Biochemist: The target is the putative Se/S carrier protein-like domain-containing protein from Ruminococcus.

Target sequence: MTTTIAMPSLTHAMKGQKVLQAAGYHTQVHKTKQGNAQGCGYSLQVQAGAASVLRLLEQSAVPFLSYTEE

Starting nanobody, numbered sequentially: QVKLQQSGGGLVQPGGSLRLSCAASESISSAILMGWYRQAPGNQRELVATIFKDSFTNYADSVKGRFTISRDNAKNTVYLQMNNLEPGDTAVYYCNLLRWNEDDDVDGYWGQGTQVTVSS

This is the structural model for those sequences.
Amino acid sequence: MTTTIAMPSLTHAMKGQKVLQAAGYHTQVHKTKQGNAQGCGYSLQVQAGAASVLRLLEQSAVPFLSYTEE
Amino acid sequence: QVKLQQSGGGLVQPGGSLRLSCAASESISSAILMGWYRQAPGNQRELVATIFKDSFTNYADSVKGRFTISRDNAKNTVYLQMNNLEPGDTAVYYCNLLRWNEDDDVDGYWGQGTQVTVSS
Repeated sequence: MTTTIAMPSLTHAMKGQKVLQAAGYHTQVHKTKQGNAQGCGYSLQVQAGAASVLRLLEQSAVPFLSYTEE
Repeated sequence: QVKLQQSGGGLVQPGGSLRLSCAASESISSAILMGWYRQAPGNQRELVATIFKDSFTNYADSVKGRFTISRDNAKNTVYLQMNNLEPGDTAVYYCNLLRWNEDDDVDGYWGQGTQVTVSS
């Protein structure tokens, strides 16, 4: 199961990655070419279900925009 | 620096039970998350169970109904009760603790690992 999380900035994506990796999640930061606007966006791709991932980000004060779970 | 001391692994027959313990050198009451992960040879480390500061728990689908994570804040210890063990549960199990540090950043700590072997 994989959760992809849209992040507000590179800084927040990097913090989210650090937090998730410190908690043992397999986590990647991706730069999206066609995210939500002309230019670039950032997302986290995490090999885990959304419930625990989002709770960890919230408990670690890392904001996010949206998510999809596959 | 938090140190995590694990115990409780071993060899068990299928259908058997084990309880893993992970004792922290500092208070766990403020930890954001504690959890158990496992890694079998040739595989990536995978999440088994986590428990958050507010006691929300999360389990891998493969262990739901068989494993229970719990903690004892007075003993600074987190437990994994593993019931109805299967050969597929054979792995090295690692405990993990995540907490805020003095710079408003987050640190993760890992135990040394405990072998669990399920074999007939």

Structural biologist: All structures and outcomes here are computed rather than measured.

Biochemist: The binder's V106, in CDR3, rests against the target's V19. Is V106I expected to increase affinity?

Structural biologist: No change is expected, so valine stays. Isoleucine keeps V19 and also reaches the target's S60, apparently to little benefit.

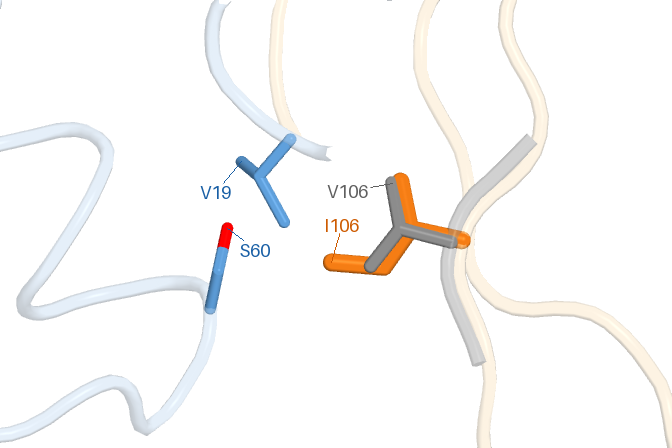
V106I near the target's V19 and S60, with the old side chain gray, the new one orange and target residues blue. Dashes in these pictures mark polar contacts in a single prediction; the text counts only contacts that most of the models share.

Biochemist: The binder's F52, in CDR2, lies on the target's helical S52, R55 and L56. If we make F52W, do we lose affinity?

Structural biologist: Yes, predicted affinity falls sharply. No reliable binding arrangement emerges; the larger indole may fit that surface poorly.

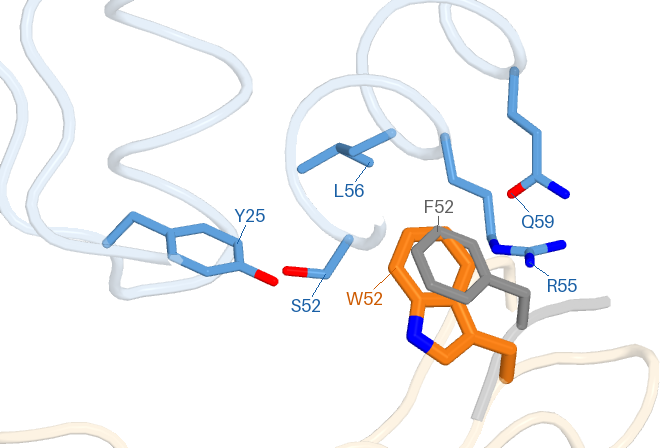
F52W with target residues Y25, S52, R55, L56 and Q59.

Biochemist: N96, in CDR3, hydrogen-bonds to the backbone of the target's A22. With N96Y, is binding tightened or loosened?

Structural biologist: Loosened, the prediction says, and the docking becomes uncertain. Tyrosine probably cannot reproduce the short amide's bond so close to the target's backbone.

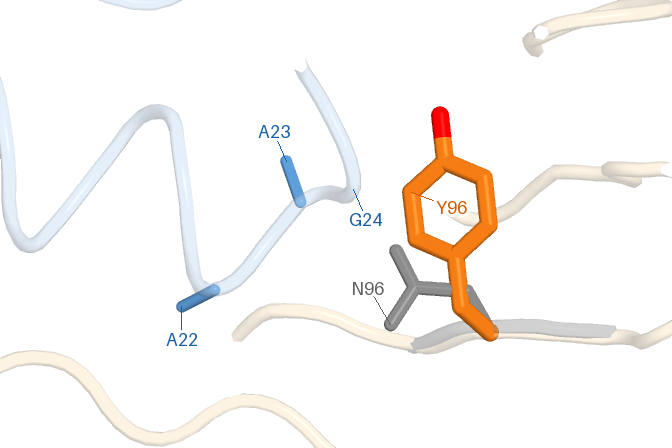
N96Y laid onto the earlier design's pose, beside the target's A22, A23 and G24.

Biochemist: Take L33D, F52Q, N96D and D104V together. Besides the F52 and N96 contacts, CDR1's L33 grazes the target's L56, and CDR3's D104 its K15. Is higher affinity expected?

Structural biologist: No, a large decrease is expected, with no dependable model of the complex. Polar groups facing leucine could be costly, but no single substitution can be blamed.

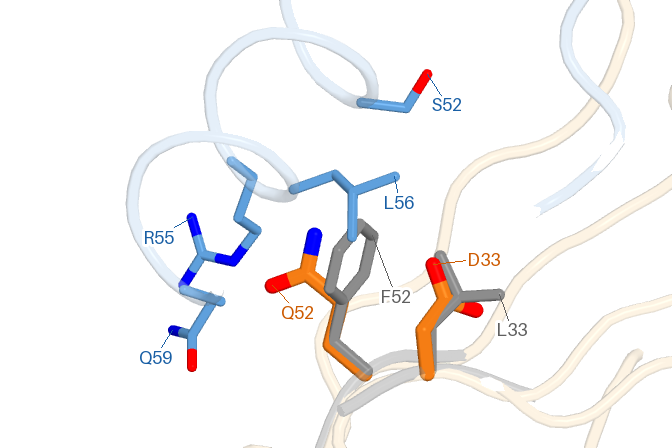
F52Q and L33D laid onto the earlier design's pose, near the target's S52, R55, L56 and Q59.

Biochemist: D105, in CDR3, forms a salt bridge with the target's K18. Does D105E cost affinity?

Structural biologist: No, predicted affinity is kept, and the baseline stands. Glutamate makes the same bridge, the flexible lysine presumably accommodating either length.

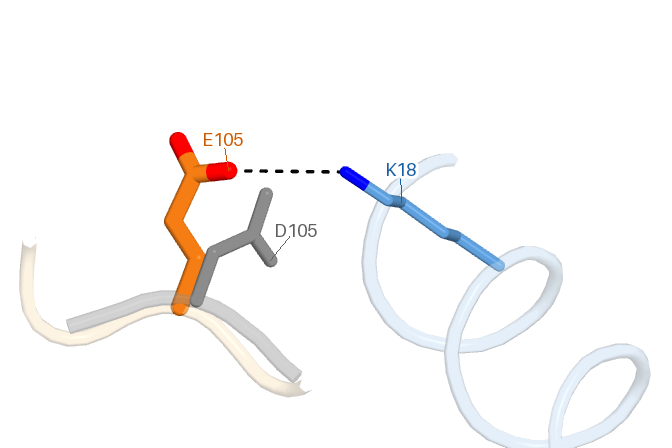
D105E with the target's K18.

Biochemist: L98, also in CDR3, sits against the target's A22 and L56. Does L98Y tighten or loosen binding?

Structural biologist: It loosens it greatly in the prediction, leaving the nanobody's placement unclear. There may be too little room for an aromatic ring.

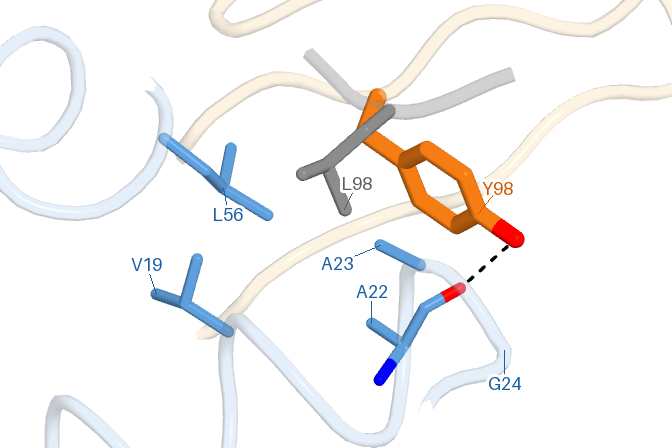
L98Y among target residues V19, A22, A23, G24 and L56.

Biochemist: At that same leucine, is L98V expected to increase affinity?

Structural biologist: Yes, an increase is expected, and this candidate becomes the baseline. Valine touches the target's A22 and A23 instead of A22 and L56. A compact hydrophobic group plausibly nestles better against those alanines.

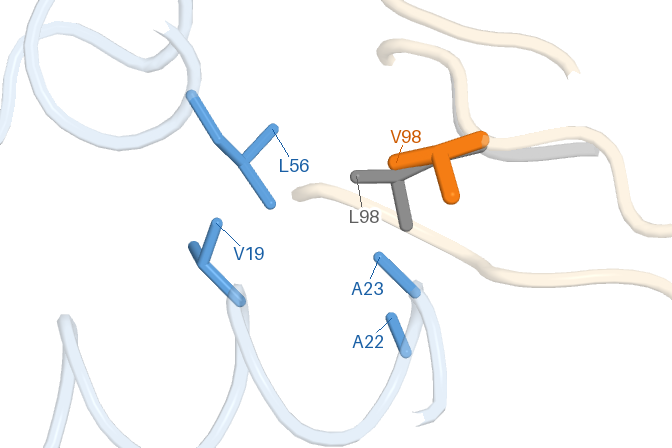
L98V among target residues V19, A22, A23 and L56.

Biochemist: Now F52L, D54M, V98F and D105Q. These positions supply two packing contacts and the salt bridges from CDR2's D54 to the target's R55 and from D105 to its K18. Do we lose affinity?

Structural biologist: Yes, heavily, as modelled, and no convincing complex forms. Both charge pairs are removed and position 98 grows bulky, though their effects cannot be separated.

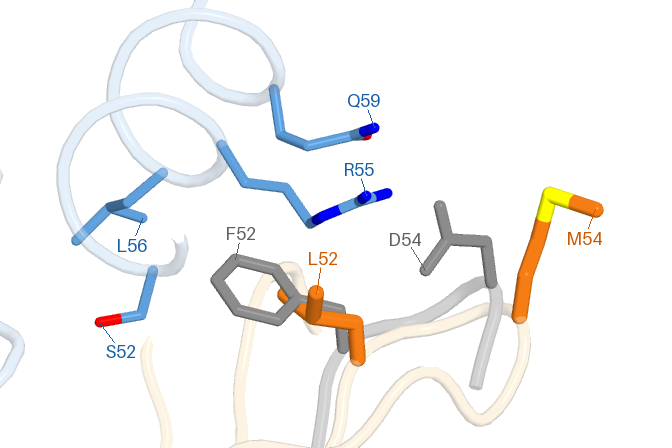
F52L and D54M laid onto the earlier design's pose, near the target's S52, R55, L56 and Q59.

Biochemist: N58, in CDR2, packs against and hydrogen-bonds to the target's S52. With N58D, is binding tighter or looser?

Structural biologist: Tighter, going by the prediction, so D58 joins the baseline. The hydrogen bond remains while the packing goes. A carboxylate may be the stronger acceptor for the serine hydroxyl.

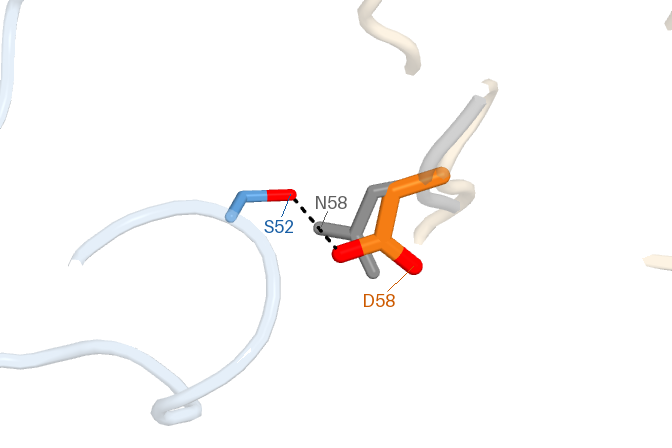
N58D with the target's S52.

Biochemist: Back to the binder's F52, on the target's S52, R55 and L56. Is F52E expected to raise affinity?

Structural biologist: No, a steep drop is expected, without a trustworthy pose. Even with arginine nearby, a charge seems a poor replacement for a ring covering leucine.

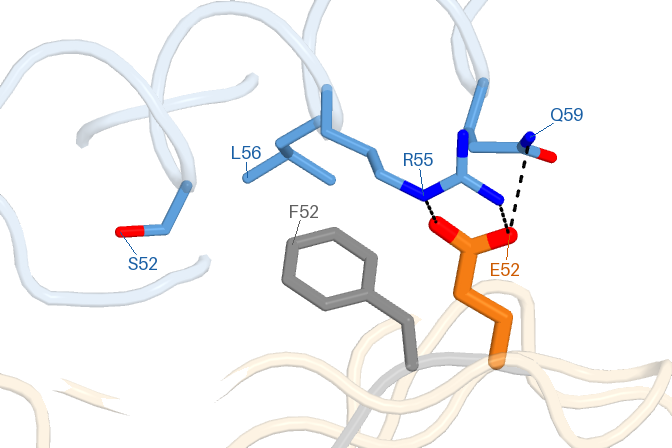
F52E with target residues S52, R55, L56 and Q59.

Biochemist: D54 now both pairs with the target's R55 and hydrogen-bonds to its Q59. If we make D54Q, do we lose affinity?

Structural biologist: Yes, predicted affinity falls a long way. Glutamine keeps the Q59 bond, and the binder's V98 gains contact with A22, but the salt bridge disappears. That points to the negative charge as important.

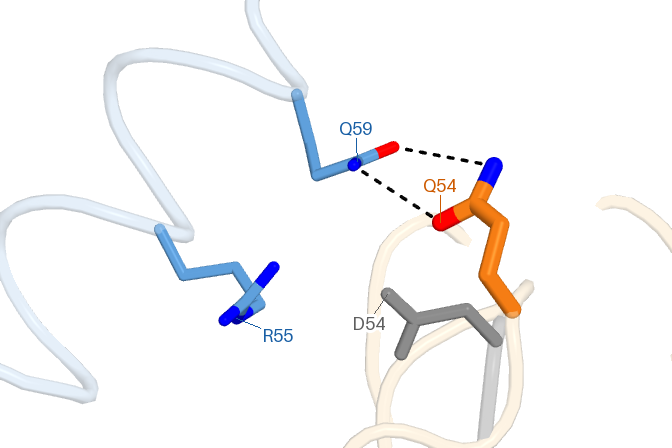
D54Q with the target's R55 and Q59.

Biochemist: G108, in CDR3, only brushes the target's A22. Does G108A tighten or loosen binding?

Structural biologist: It loosens it markedly in the model, and the docking is unresolved. So faint a contact doesn't explain that; perhaps the loop needs glycine's backbone freedom or small size.

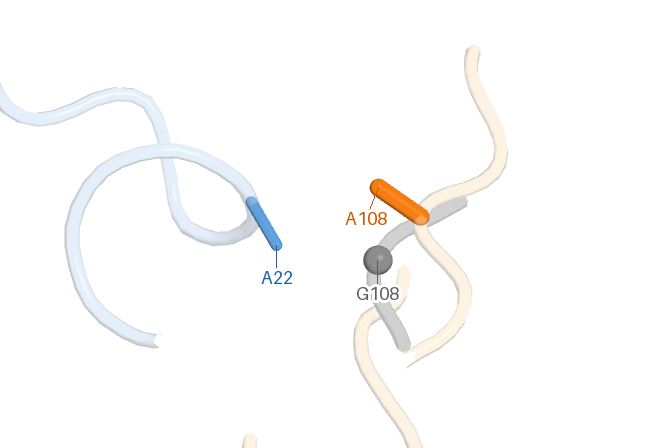
G108A beside the target's A22.

Biochemist: On the present baseline, F52 still covers the target's S52, R55 and L56. Is F52W expected to increase affinity here?

Structural biologist: No, a decrease is expected. Tryptophan keeps R55 and L56 but trades S52 for Q59. The binder's L33 loses L56 and its D54 loses the Q59 bond, suggesting that the bigger ring disturbs its neighbours.

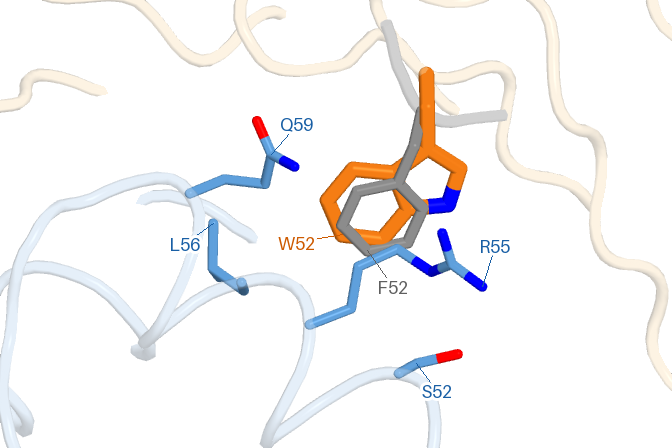
F52W with target residues S52, R55, L56 and Q59.

Biochemist: Consider I32S, K53H, F56A and N96L. CDR1's I32 skims the target's L56, Q59 and S60, and CDR2's K53 skims Q59. The binder's F56 lies on R55, while N96 bonds to A22 and touches A23. Do we lose affinity?

Structural biologist: Yes, a large loss is predicted, with no settled binding mode. Removing the ring over arginine or the backbone-bonding amide could each contribute, but neither is isolated.

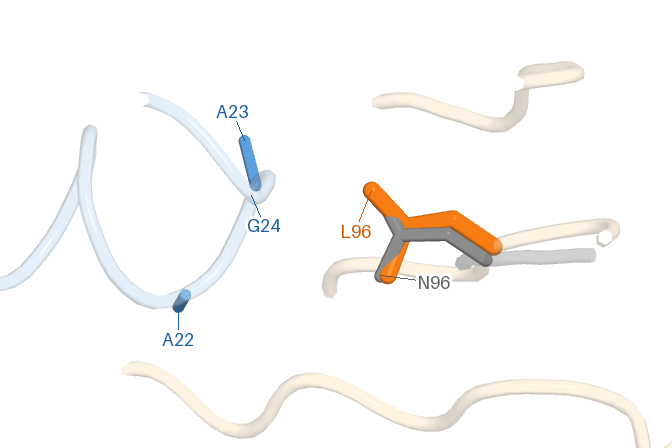
N96L beside the target's A22, A23 and G24.

Biochemist: What about L33T, F52M, D104N and G108N? L33 now packs against the target's A23 and L56, F52 holds its usual patch, and D104 and G108 graze K15 and A22. Tighter or looser?

Structural biologist: Much looser, by the prediction. Methionine keeps phenylalanine's partners, but threonine hardly reaches A23 or L56, and both new asparagines make only glancing contact. Despite gains elsewhere, N96 loses its A22 bond, and N96 and the framework's Y37 stop packing against A23. The fit around those alanines may suffer, though the responsible substitution is unclear.

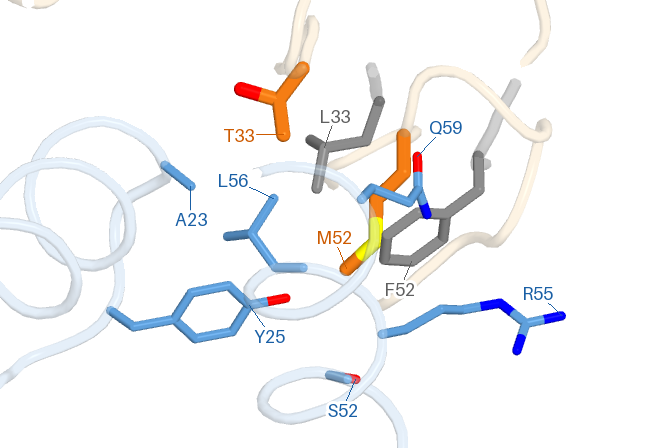
F52M and L33T with target residues A23, Y25, S52, R55, L56 and Q59.

Biochemist: Take D54E, S55G, T57I and D104G. D54 engages the target's R55 and Q59, the binder's S55 and T57 in CDR2 make no lasting contact, and D104 grazes K15. Is an affinity increase expected?

Structural biologist: Yes, it is expected, and all four enter the baseline. E54 keeps both interactions, while the other three have no steady partner. The binder's R45 gains a backbone hydrogen bond to the target's H26, W100 bonds to Q59's backbone, and V106 reaches S60, although D105 loses its K18 bridge. The loops may settle more favorably, but no one substitution earns the credit.

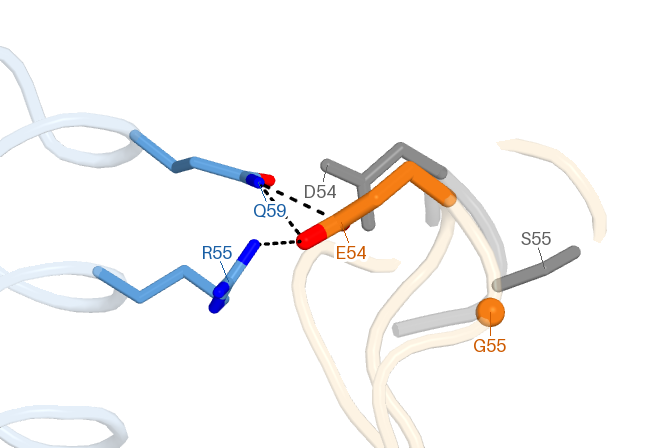
D54E and S55G with the target's R55 and Q59.

Biochemist: D58 hydrogen-bonds to the target's S52. If we revert it with D58N, do we lose affinity?

Structural biologist: Yes, predicted affinity falls, so aspartate stays. Asparagine now merely packs against S52, and W100 loses its Q59 bond, although the binder's L47 picks up the target's Y25. Both directions of this swap favor the carboxylate.

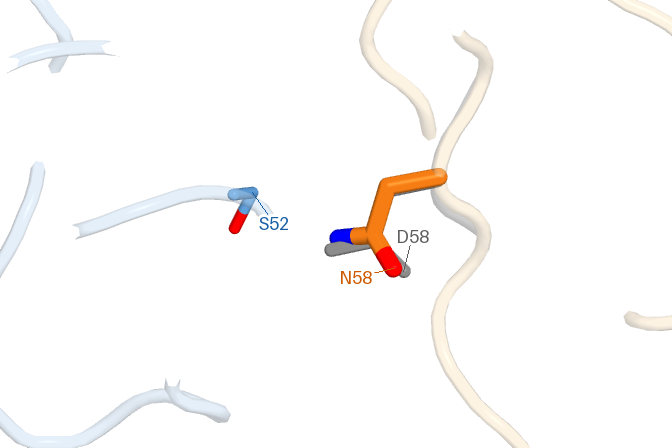
D58N with the target's S52.

Biochemist: Which design is best overall?

Structural biologist: The one carrying D54E, S55G, T57I, N58D, L98V and D104G. It is predicted to bind far better than the start, with a confidently modelled interface.

Final sequence: QVKLQQSGGGLVQPGGSLRLSCAASESISSAILMGWYRQAPGNQRELVATIFKEGFIDYADSVKGRFTISRDNAKNTVYLQMNNLEPGDTAVYYCNLVRWNEDGDVDGYWGQGTQVTVSS

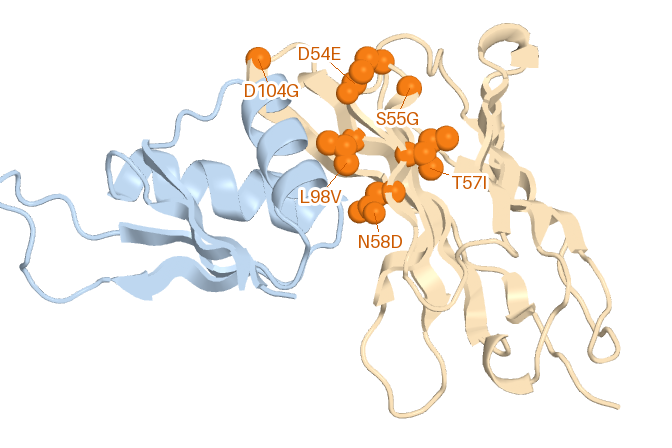
The final complex, target pale blue and binder pale orange, with side chains that differ from the start as orange spheres.

Biochemist: What does this target want from a binder?

Structural biologist: Along the target's S52 to Q59 helix, the predictions favor phenylalanine at binder position 52, an acid at 54 facing R55, and aspartate at 58 facing S52. The binder's F56 and L33 add packing, though neither is varied alone.

Around the target's A22 and A23, they favor compact side chains: valine at 98, asparagine at 96 and glycine at 108. Framework residues Y37, Q44, R45 and W110 meet the target's A23 to H26 stretch, and W100 covers its S60 and A61, but these go unvaried. Position 106 accepts valine or isoleucine, and 105 either acid, with the K18 bridge absent from the best design.

The predictions argue against tryptophan or glutamate at 52, tyrosine at 96 or 98, alanine at 108, and neutralizing the acids at 54 or 58.